Side-chain replacements in a minibinder against a putative ICC phosphoesterase

The target was a putative phosphoesterase, ICC, from Halobacteriaceae.

Target sequence: MDPFQDVVVTNRAVSLPSQDTLVLADLHLGRVRSSRVELPLGEQADLMDRIDGLLETYQPSEVVVAGDLIHSFDTLSITVQDAVDTLTRTVTTTGATLTVTTGNHDGLLDHHDSIDPVPAAQFGDTVVLHGHERPTIDADRYIIGHEHPAIRIEGVRHPCTLACPDQLDGAAVLVLPAFSRVASGTIVNGQTAADTMSPLLTGLDRCRPIVSTADGPLEFPPLGELRPHL

Starting binder sequence: MSEAKREYVEALLRAFHWAAFGDPGLAAFGDPETMLAALEDAYRDYLASTGLSPEEQERRLAEKRRFFRSLIGLPESR

Predicted starting complex, target first:
């Protein structure tokens, strides 16, 4: 049985229609402050426009951010607080619940009135977490961020979702790309599990990259078979 | 990314996807020559958007055509 049969990969996110849940990761709100770019370049508007589209299309009852909602460790600026408030309001006005799992950049969220991050979120036999640490909840399937995967084809980085069967303790792992378009992504073309950061990933050769396109997702063969073509 | 570049990048991505599976029955284009033509057209449109001279565009297209044919599994025309 394909452990990812029920997953809909879309626009750097995934929908679980049977759980009425939308999962995205690594929004990195506030990233403009930590980059060399002086102008915000419309990143916040881009993020919210794409989230609005996903909410309209999938109308989920649950929205989960798999860690790294914010980018900076230094200060929860008024601009970042406003962005978090806007996201929360956008999601909750559709009737959905917003859940944020703890990432390695989200420590300041403990001081935000509307967000109380949790270590992980469970939906059926699936657990969603950031993936920077070993999970404390045993599950048949995990959905994580953290790795920011991309494949490179002819010099172009394609952020991708990795569908990885038989990982930590035999569990299936779905790895989301960063939702933020300013995150360049980590090229997985030549990587092995030893090159990854997440303890959930024990072998990349069986991971299938899935790239979202205007005409829908393209699911590639496992990396072990794909590499000679790259 | 310009719209022309995006369309070329996605056309190339679809060609790689087809090549990686090696199953022409999954191709929306029907046959390899049709896929090649669509890919070349997308690349030509992209080159036109770059501001490169017509001579440079033709040079890049000629070189890239050899790569596209190899990717799709078609023999060199010469």

All structures and outcomes here were computed rather than measured, so read every effect on binding as a prediction.

1. The first variant carried E40D, which shortened an acidic side chain in binder helix 2 that had no consistent contact with the target. It scored far below the starting design, which remained the parent sequence. D40 made no lasting contact either, while over in helix 1, binder A20 lost its packing against target H229. Aspartate is a poorer helix former than glutamate, so an indirect effect through the binder's fold is plausible, but the contacts did not explain a drop this large.

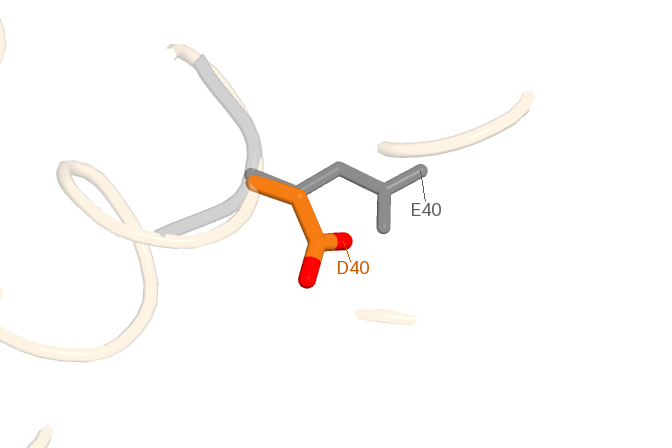
E40D, with the old binder laid onto the new pose and no target residue near enough to draw; close-ups show the old side chain in gray, the new one in orange and target residues in blue. These views use one predicted model apiece and draw its polar contacts as dashes; the discussion ignores those that don't recur across predictions.

2. A19M and F21Q were made together in helix 1. Binder A19 had only grazed target H229, whereas F21 had rested against target F220 and P221. The modelled interface improved, and this variant became the parent sequence. M19 reached target P221 and H229, Q21 had no persistent partner, and the binder shifted on the target. In the new pose, binder K5 hydrogen-bonded to the backbone of target E154, and binder Y8 both packed against and hydrogen-bonded to that residue. In exchange, binder V9 lost its packing with target V156, and binder E10 gave up target T213 and its hydrogen bond to the A214 backbone. Methionine's long, flexible side chain probably suited the proline and histidine rings, but the gain could not be assigned to either replacement alone.

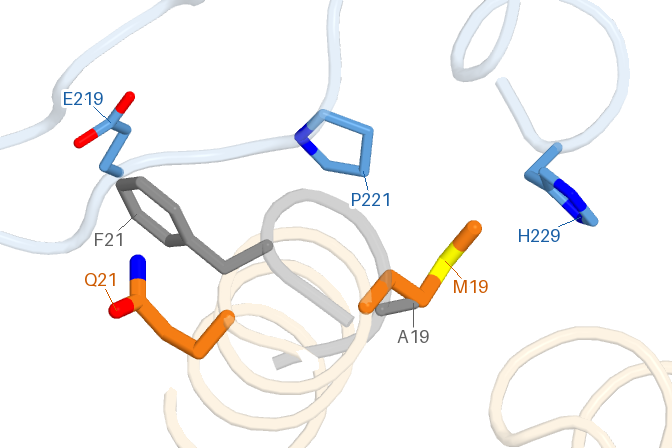
A19M and F21Q near target E219, P221 and H229, with the old binder laid onto the new pose.

3. L71I exchanged a helix 3 leucine, which lay against target H229, for its beta-branched isomer. The replacement was computed to be favorable and was carried forward. I71 touched the same histidine, so no new partner accounted for the gain. Moving the branch point may have given a better fit against the ring while keeping the contact hydrophobic.

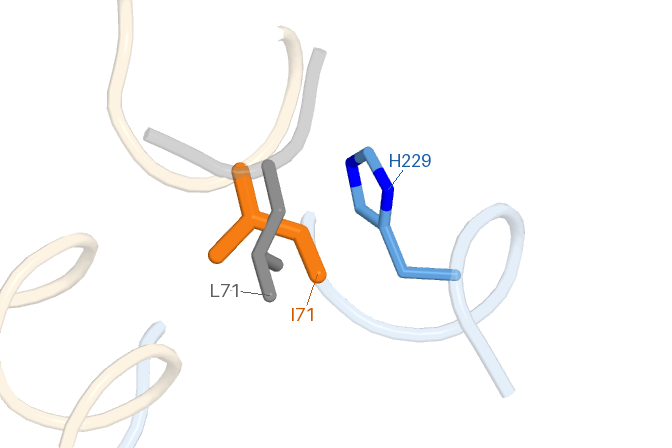
L71I beside target H229.

4. A20V added two methyl groups to a helix 1 alanine that sat against target F220 and P221. This was expected to reduce affinity sharply, and the parent sequence kept its alanine. V20 still met both target residues. The likely difficulty was space: where alanine already reaches the target, a branched side chain may crowd the surface without adding anything useful. Valine is also less comfortable in a helix.

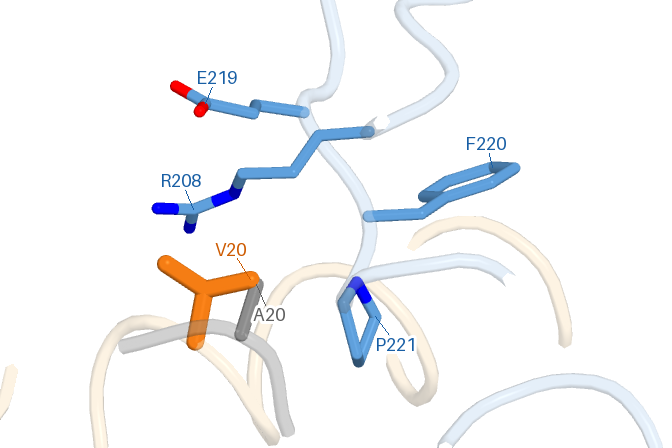
A20V with target R208, E219, F220 and P221.

5. F16L put a smaller, aliphatic side chain into helix 1, in place of a ring that contacted target I153, F220, L226, H229 and L230. The variant scored below the parent sequence and was set aside. L16 held on to I153, F220 and L226 but no longer reached H229 or L230. Elsewhere, binder R14 formed a salt bridge with target D215 and binder H17 packed against target F220, without making up the difference. The breadth of the phenyl ring seemed necessary to span this largely hydrophobic patch.

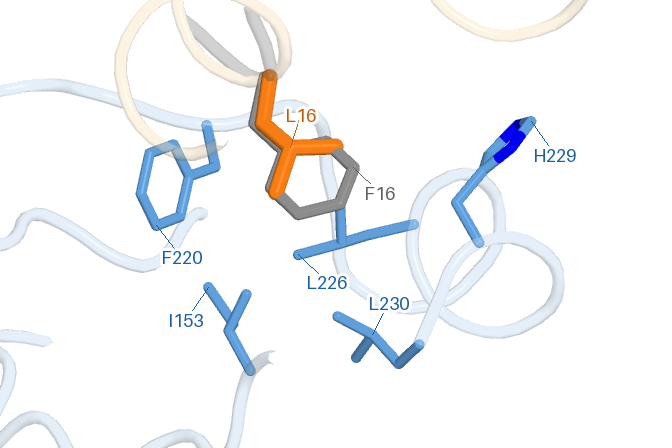
F16L among target I153, F220, L226, H229 and L230.

6. The next variant combined L13E and M19F, both in helix 1. Binder L13 had nestled against target I153, H158 and F220, and M19 against target P221 and H229. The pair was computed to be strongly unfavorable, and neither replacement was kept. The binder could not be placed reliably on the target, so there were no new contacts to interpret. Burying a carboxylate among mostly nonpolar side chains is costly, which made L13E a reasonable suspect, although the rigid ring at position 19 could also have contributed.

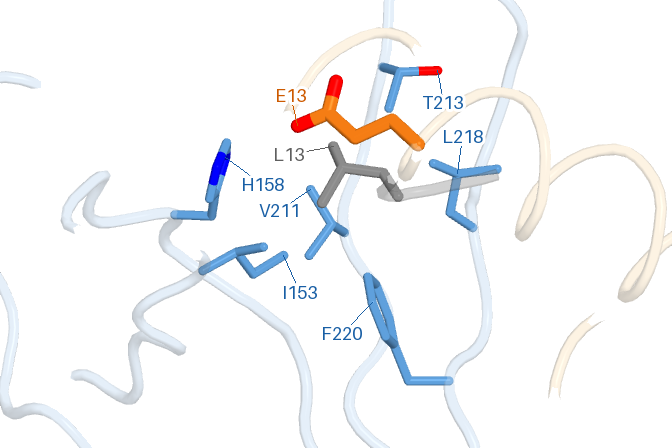
L13E with target I153, H158, V211, T213, L218 and F220.

7. A20G removed the helix 1 methyl group that touched target F220 and P221. Predicted affinity was essentially unchanged, and A20 stayed in the parent sequence. G20 gave up that packing and made a backbone hydrogen bond to target R208, while binder H17 lost its packing against target E219. The new bond may have offset the losses. Taken with A20V, this suggested that position 20 tolerated shrinking much more readily than added, branched bulk.

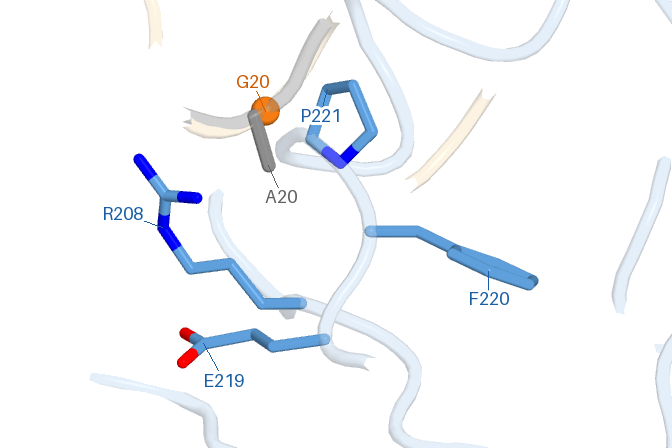
A20G alongside target R208, E219, F220 and P221.

8. H17D placed a short acidic residue in helix 1, where histidine had leaned on target L218 and E219 and hydrogen-bonded to the E219 backbone. The modelled interface deteriorated, so histidine was retained. D17 preserved the backbone bond and the L218 contact but lost the packing against E219, and binder S70 gained a hydrogen bond to target H229. Keeping the backbone bond was apparently not enough. The histidine ring probably supplied useful surface, and a negative charge beside a target glutamate may have carried its own cost.

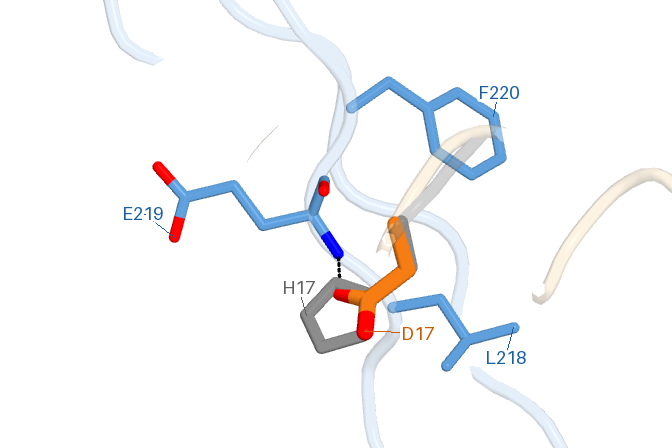
H17D next to target L218, E219 and F220.

9. L13G and H17N changed two positions a turn apart on helix 1. The leucine had contacted target I153, H158 and F220, and the histidine had contacted target L218 and E219, including the latter's backbone. This variant scored far below the parent sequence and was dropped. G13 only brushed L218 and F220, and N17 kept the backbone hydrogen bond without the packing. Binder F16 also lost touch with target I153. Stripping side-chain volume from the middle of the binding face likely left it poorly filled, though the share due to each replacement was unresolved.

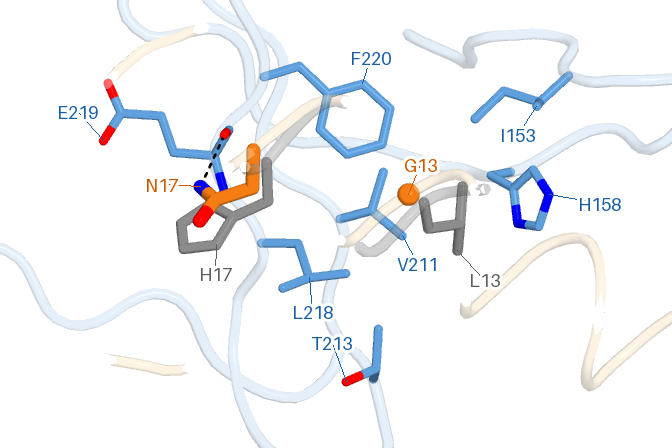
L13G and H17N with target I153, H158, L218, E219 and F220 among the residues drawn.

10. A4P was paired with L13Q. Binder A4, near the start of helix 1, had no stable target contact, while L13 occupied the patch formed by target I153, H158 and F220. The combination was expected to reduce affinity greatly, and the parent sequence stood. No dependable pose emerged. Proline could have disturbed the beginning of the helix, and glutamine brought a polar amide to a mostly nonpolar site. This was the third variant to fare very poorly without L13, which pointed to a need for the leucine, although each had carried a second replacement.

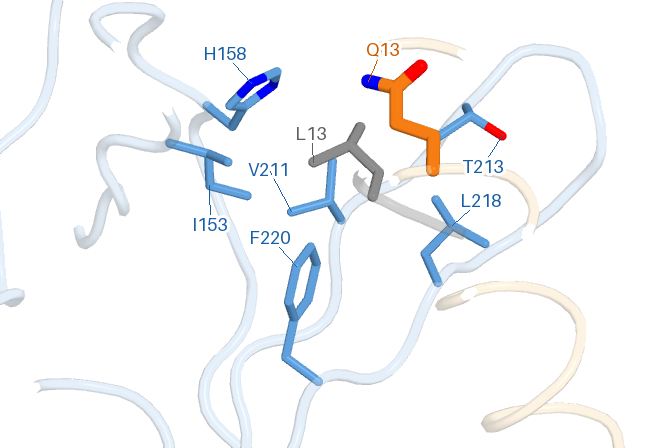
L13Q facing target I153, H158, V211, T213, L218 and F220.

11. K5Y introduced an aromatic residue early in helix 1, where lysine had hydrogen-bonded to the backbone of target E154. The replacement was computed to be roughly neutral and was not adopted. Y5 bonded to the same backbone, and binder V9 regained its packing against target V156. Since two quite different residues served about equally well, the positive charge at position 5 did not appear essential.

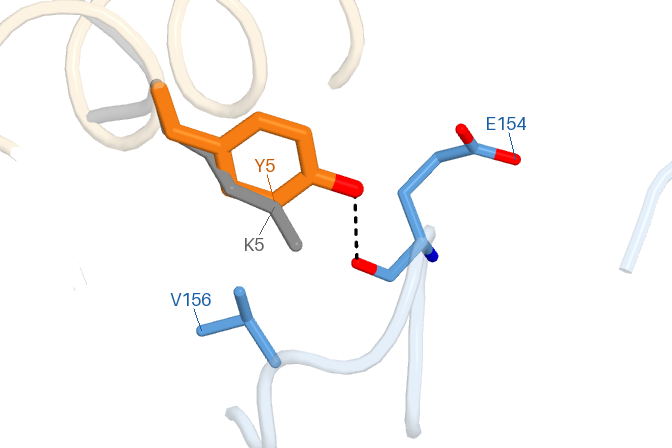
K5Y near target E154 and V156.

12. R14I replaced a helix 1 arginine that, in the parent sequence, made only glancing contact with target L218. The modelled interface deteriorated severely, and arginine was kept. The variant's position on the target was too uncertain to assign contacts, and the arginine's slight contact did not explain such a loss. R14 had, however, formed a salt bridge with target D215 in the starting design and in the F16L variant. Its charge may therefore have helped near that acidic residue, or the arginine may have stabilized the binder's own helix.

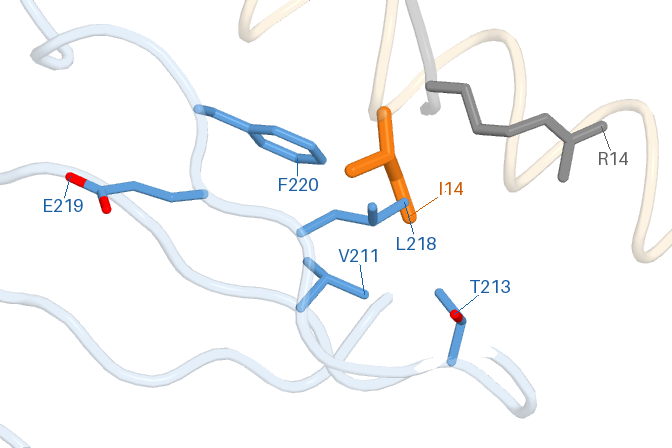
R14I laid onto the parent's pose, with target V211, T213, L218, E219 and F220.

13. F67M exchanged a helix 3 aromatic ring, which rested on target H229, for a flexible thioether chain. It was expected to enhance affinity, and the variant became the new parent sequence. M67 packed against the same histidine. As with L71I, the partner had not changed, so the benefit presumably lay in finer shape matching, with methionine adapting to H229 more easily than a rigid ring could.

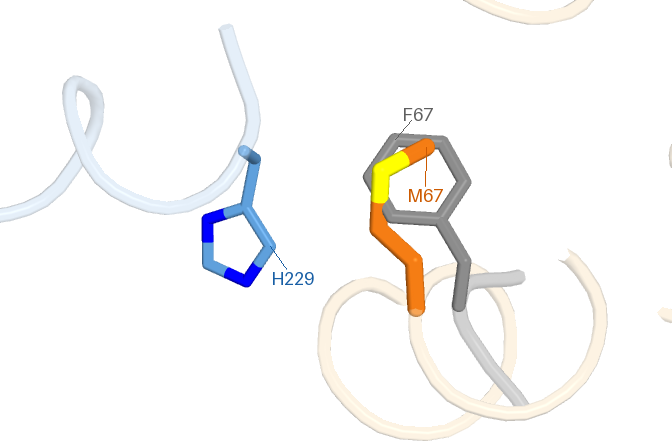
F67M beside target H229.

14. V9I and R14H were introduced together in helix 1. Binder V9 had skimmed target I153, E154, V156 and H158, and R14 had lightly touched target L218. The result scored far below the parent sequence, and both replacements were discarded. With no trustworthy pose, any explanation was tentative. Isoleucine might have crowded the target around V156, or histidine might have failed to supply what arginine did; this variant alone could not separate the two.

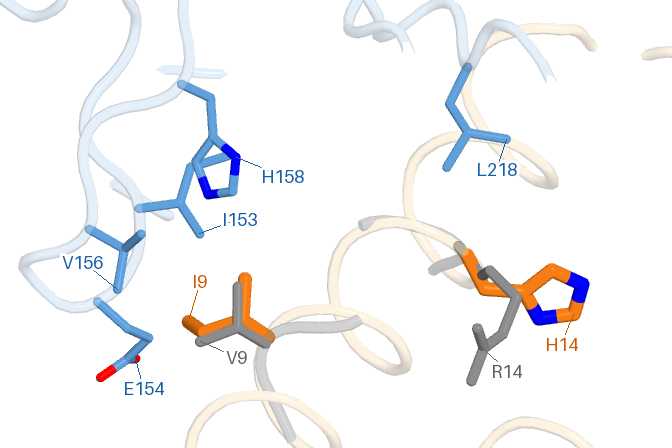
V9I and R14H laid onto the parent's pose, with target I153, E154, V156, H158 and L218.

15. S70E lengthened a helix 3 side chain that only just reached target H229 and gave it a negative charge. The variant scored about level with the parent sequence, which kept its serine. E70 did pack against H229, but the added contact brought no clear predicted benefit. Any attraction may have been balanced by the cost of restraining and partly desolvating a flexible, charged side chain.

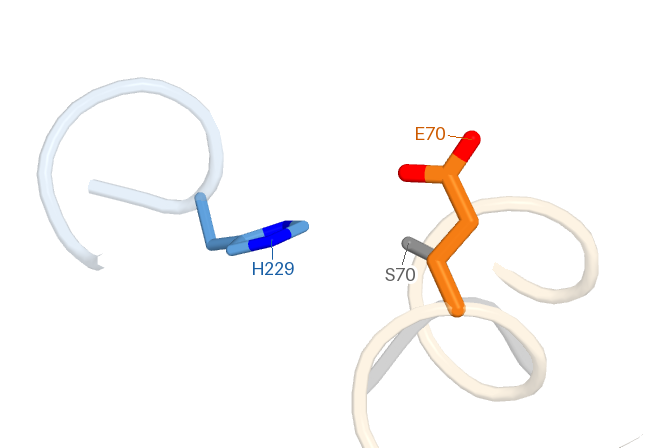
S70E next to target H229.

16. R14H was then made on its own, again replacing the helix 1 arginine at the fringe of target L218. It was computed to be highly unfavorable and was not carried forward. H14 packed against L218 more fully than arginine had, yet binder L13 lost target I153 and binder H17 lost its packing with target E219. A closer local contact thus seemed to come at the expense of the neighboring residues. This replacement could have been enough to account for the V9I and R14H result, and together with R14I it suggested that arginine's charge, reach or helix preference mattered.

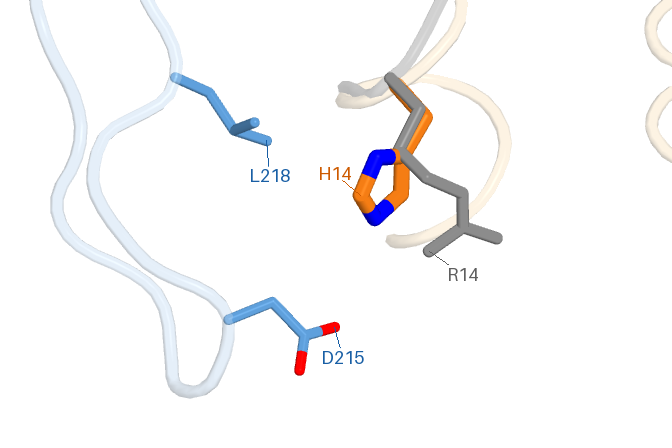
R14H with target D215 and L218.

17. R14H was combined with M67F, which restored the original ring in helix 3. In the parent sequence, R14 had grazed target L218 and M67 had lain against target H229. The modelled interface deteriorated, and the parent sequence was retained. H14 packed against L218 and F67 against H229, while binder E10 came close to the like-charged target D215. That approach fitted the idea that arginine helped balance the acidic groups in this area. The loss was milder than with R14H alone, even though methionine had earlier outscored phenylalanine at position 67. The effects therefore did not simply add, and the contacts did not show why.

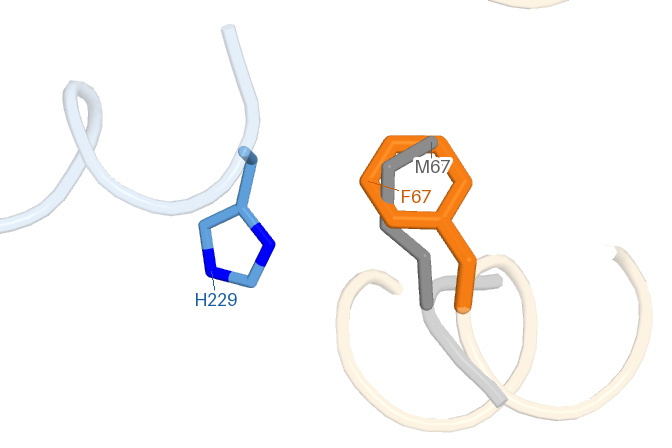
M67F beside target H229.

The best design overall was variant 13, which carried A19M, F21Q, F67M and L71I. It scored far above the starting design, and its interface was predicted with confidence.

Final binder sequence: MSEAKREYVEALLRAFHWMAQGDPGLAAFGDPETMLAALEDAYRDYLASTGLSPEEQERRLAEKRRMFRSIIGLPESR

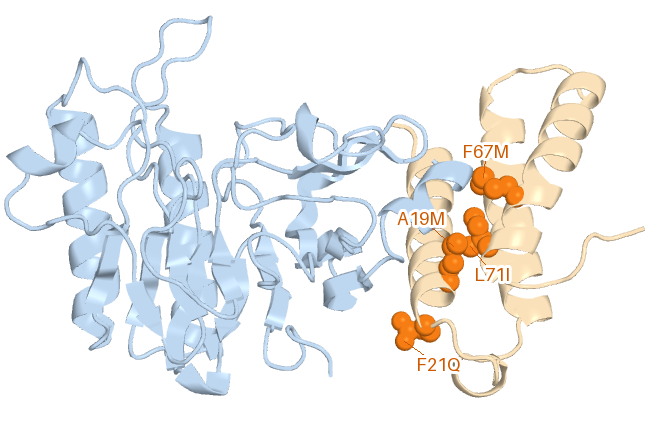
The whole final complex, with the target in pale blue, the binder in pale orange and the side chains that differ from the start as orange spheres.

For this target, the predictions favored a helix that laid a well-filled hydrophobic face across target I153, F220 and their neighbors. Binder L13 and F16 formed its center, with the aromatic ring at 16 extending to target H229 and L230, where leucine fell short. Beside them, histidine at 17 combined packing with a hydrogen bond to the target E219 backbone, and position 20 did best with a small residue, alanine or glycine. Arginine was strongly preferred at 14 despite its slight direct contact.

Around target H229, the predictions favored nonaromatic hydrophobic side chains: methionine at binder position 67, isoleucine at 71 and methionine at 19, although the benefit of the last was seen only together with F21Q. At the other end of the interface, target E154 was held by hydrogen bonds from binder K5 and Y8, packing from Y8 and L12, and a salt bridge from K64. Of those positions only 5 was varied, and it accepted tyrosine, much as position 70 accepted glutamate.

The changes to avoid, as far as the predictions went, were branched bulk at 20, a smaller side chain at 16, aspartate at 17, isoleucine or histidine at 14, and probably a polar residue or glycine at 13. Aspartate at 40 was also strongly disfavored, so even a conservative replacement away from the interface could not be assumed harmless.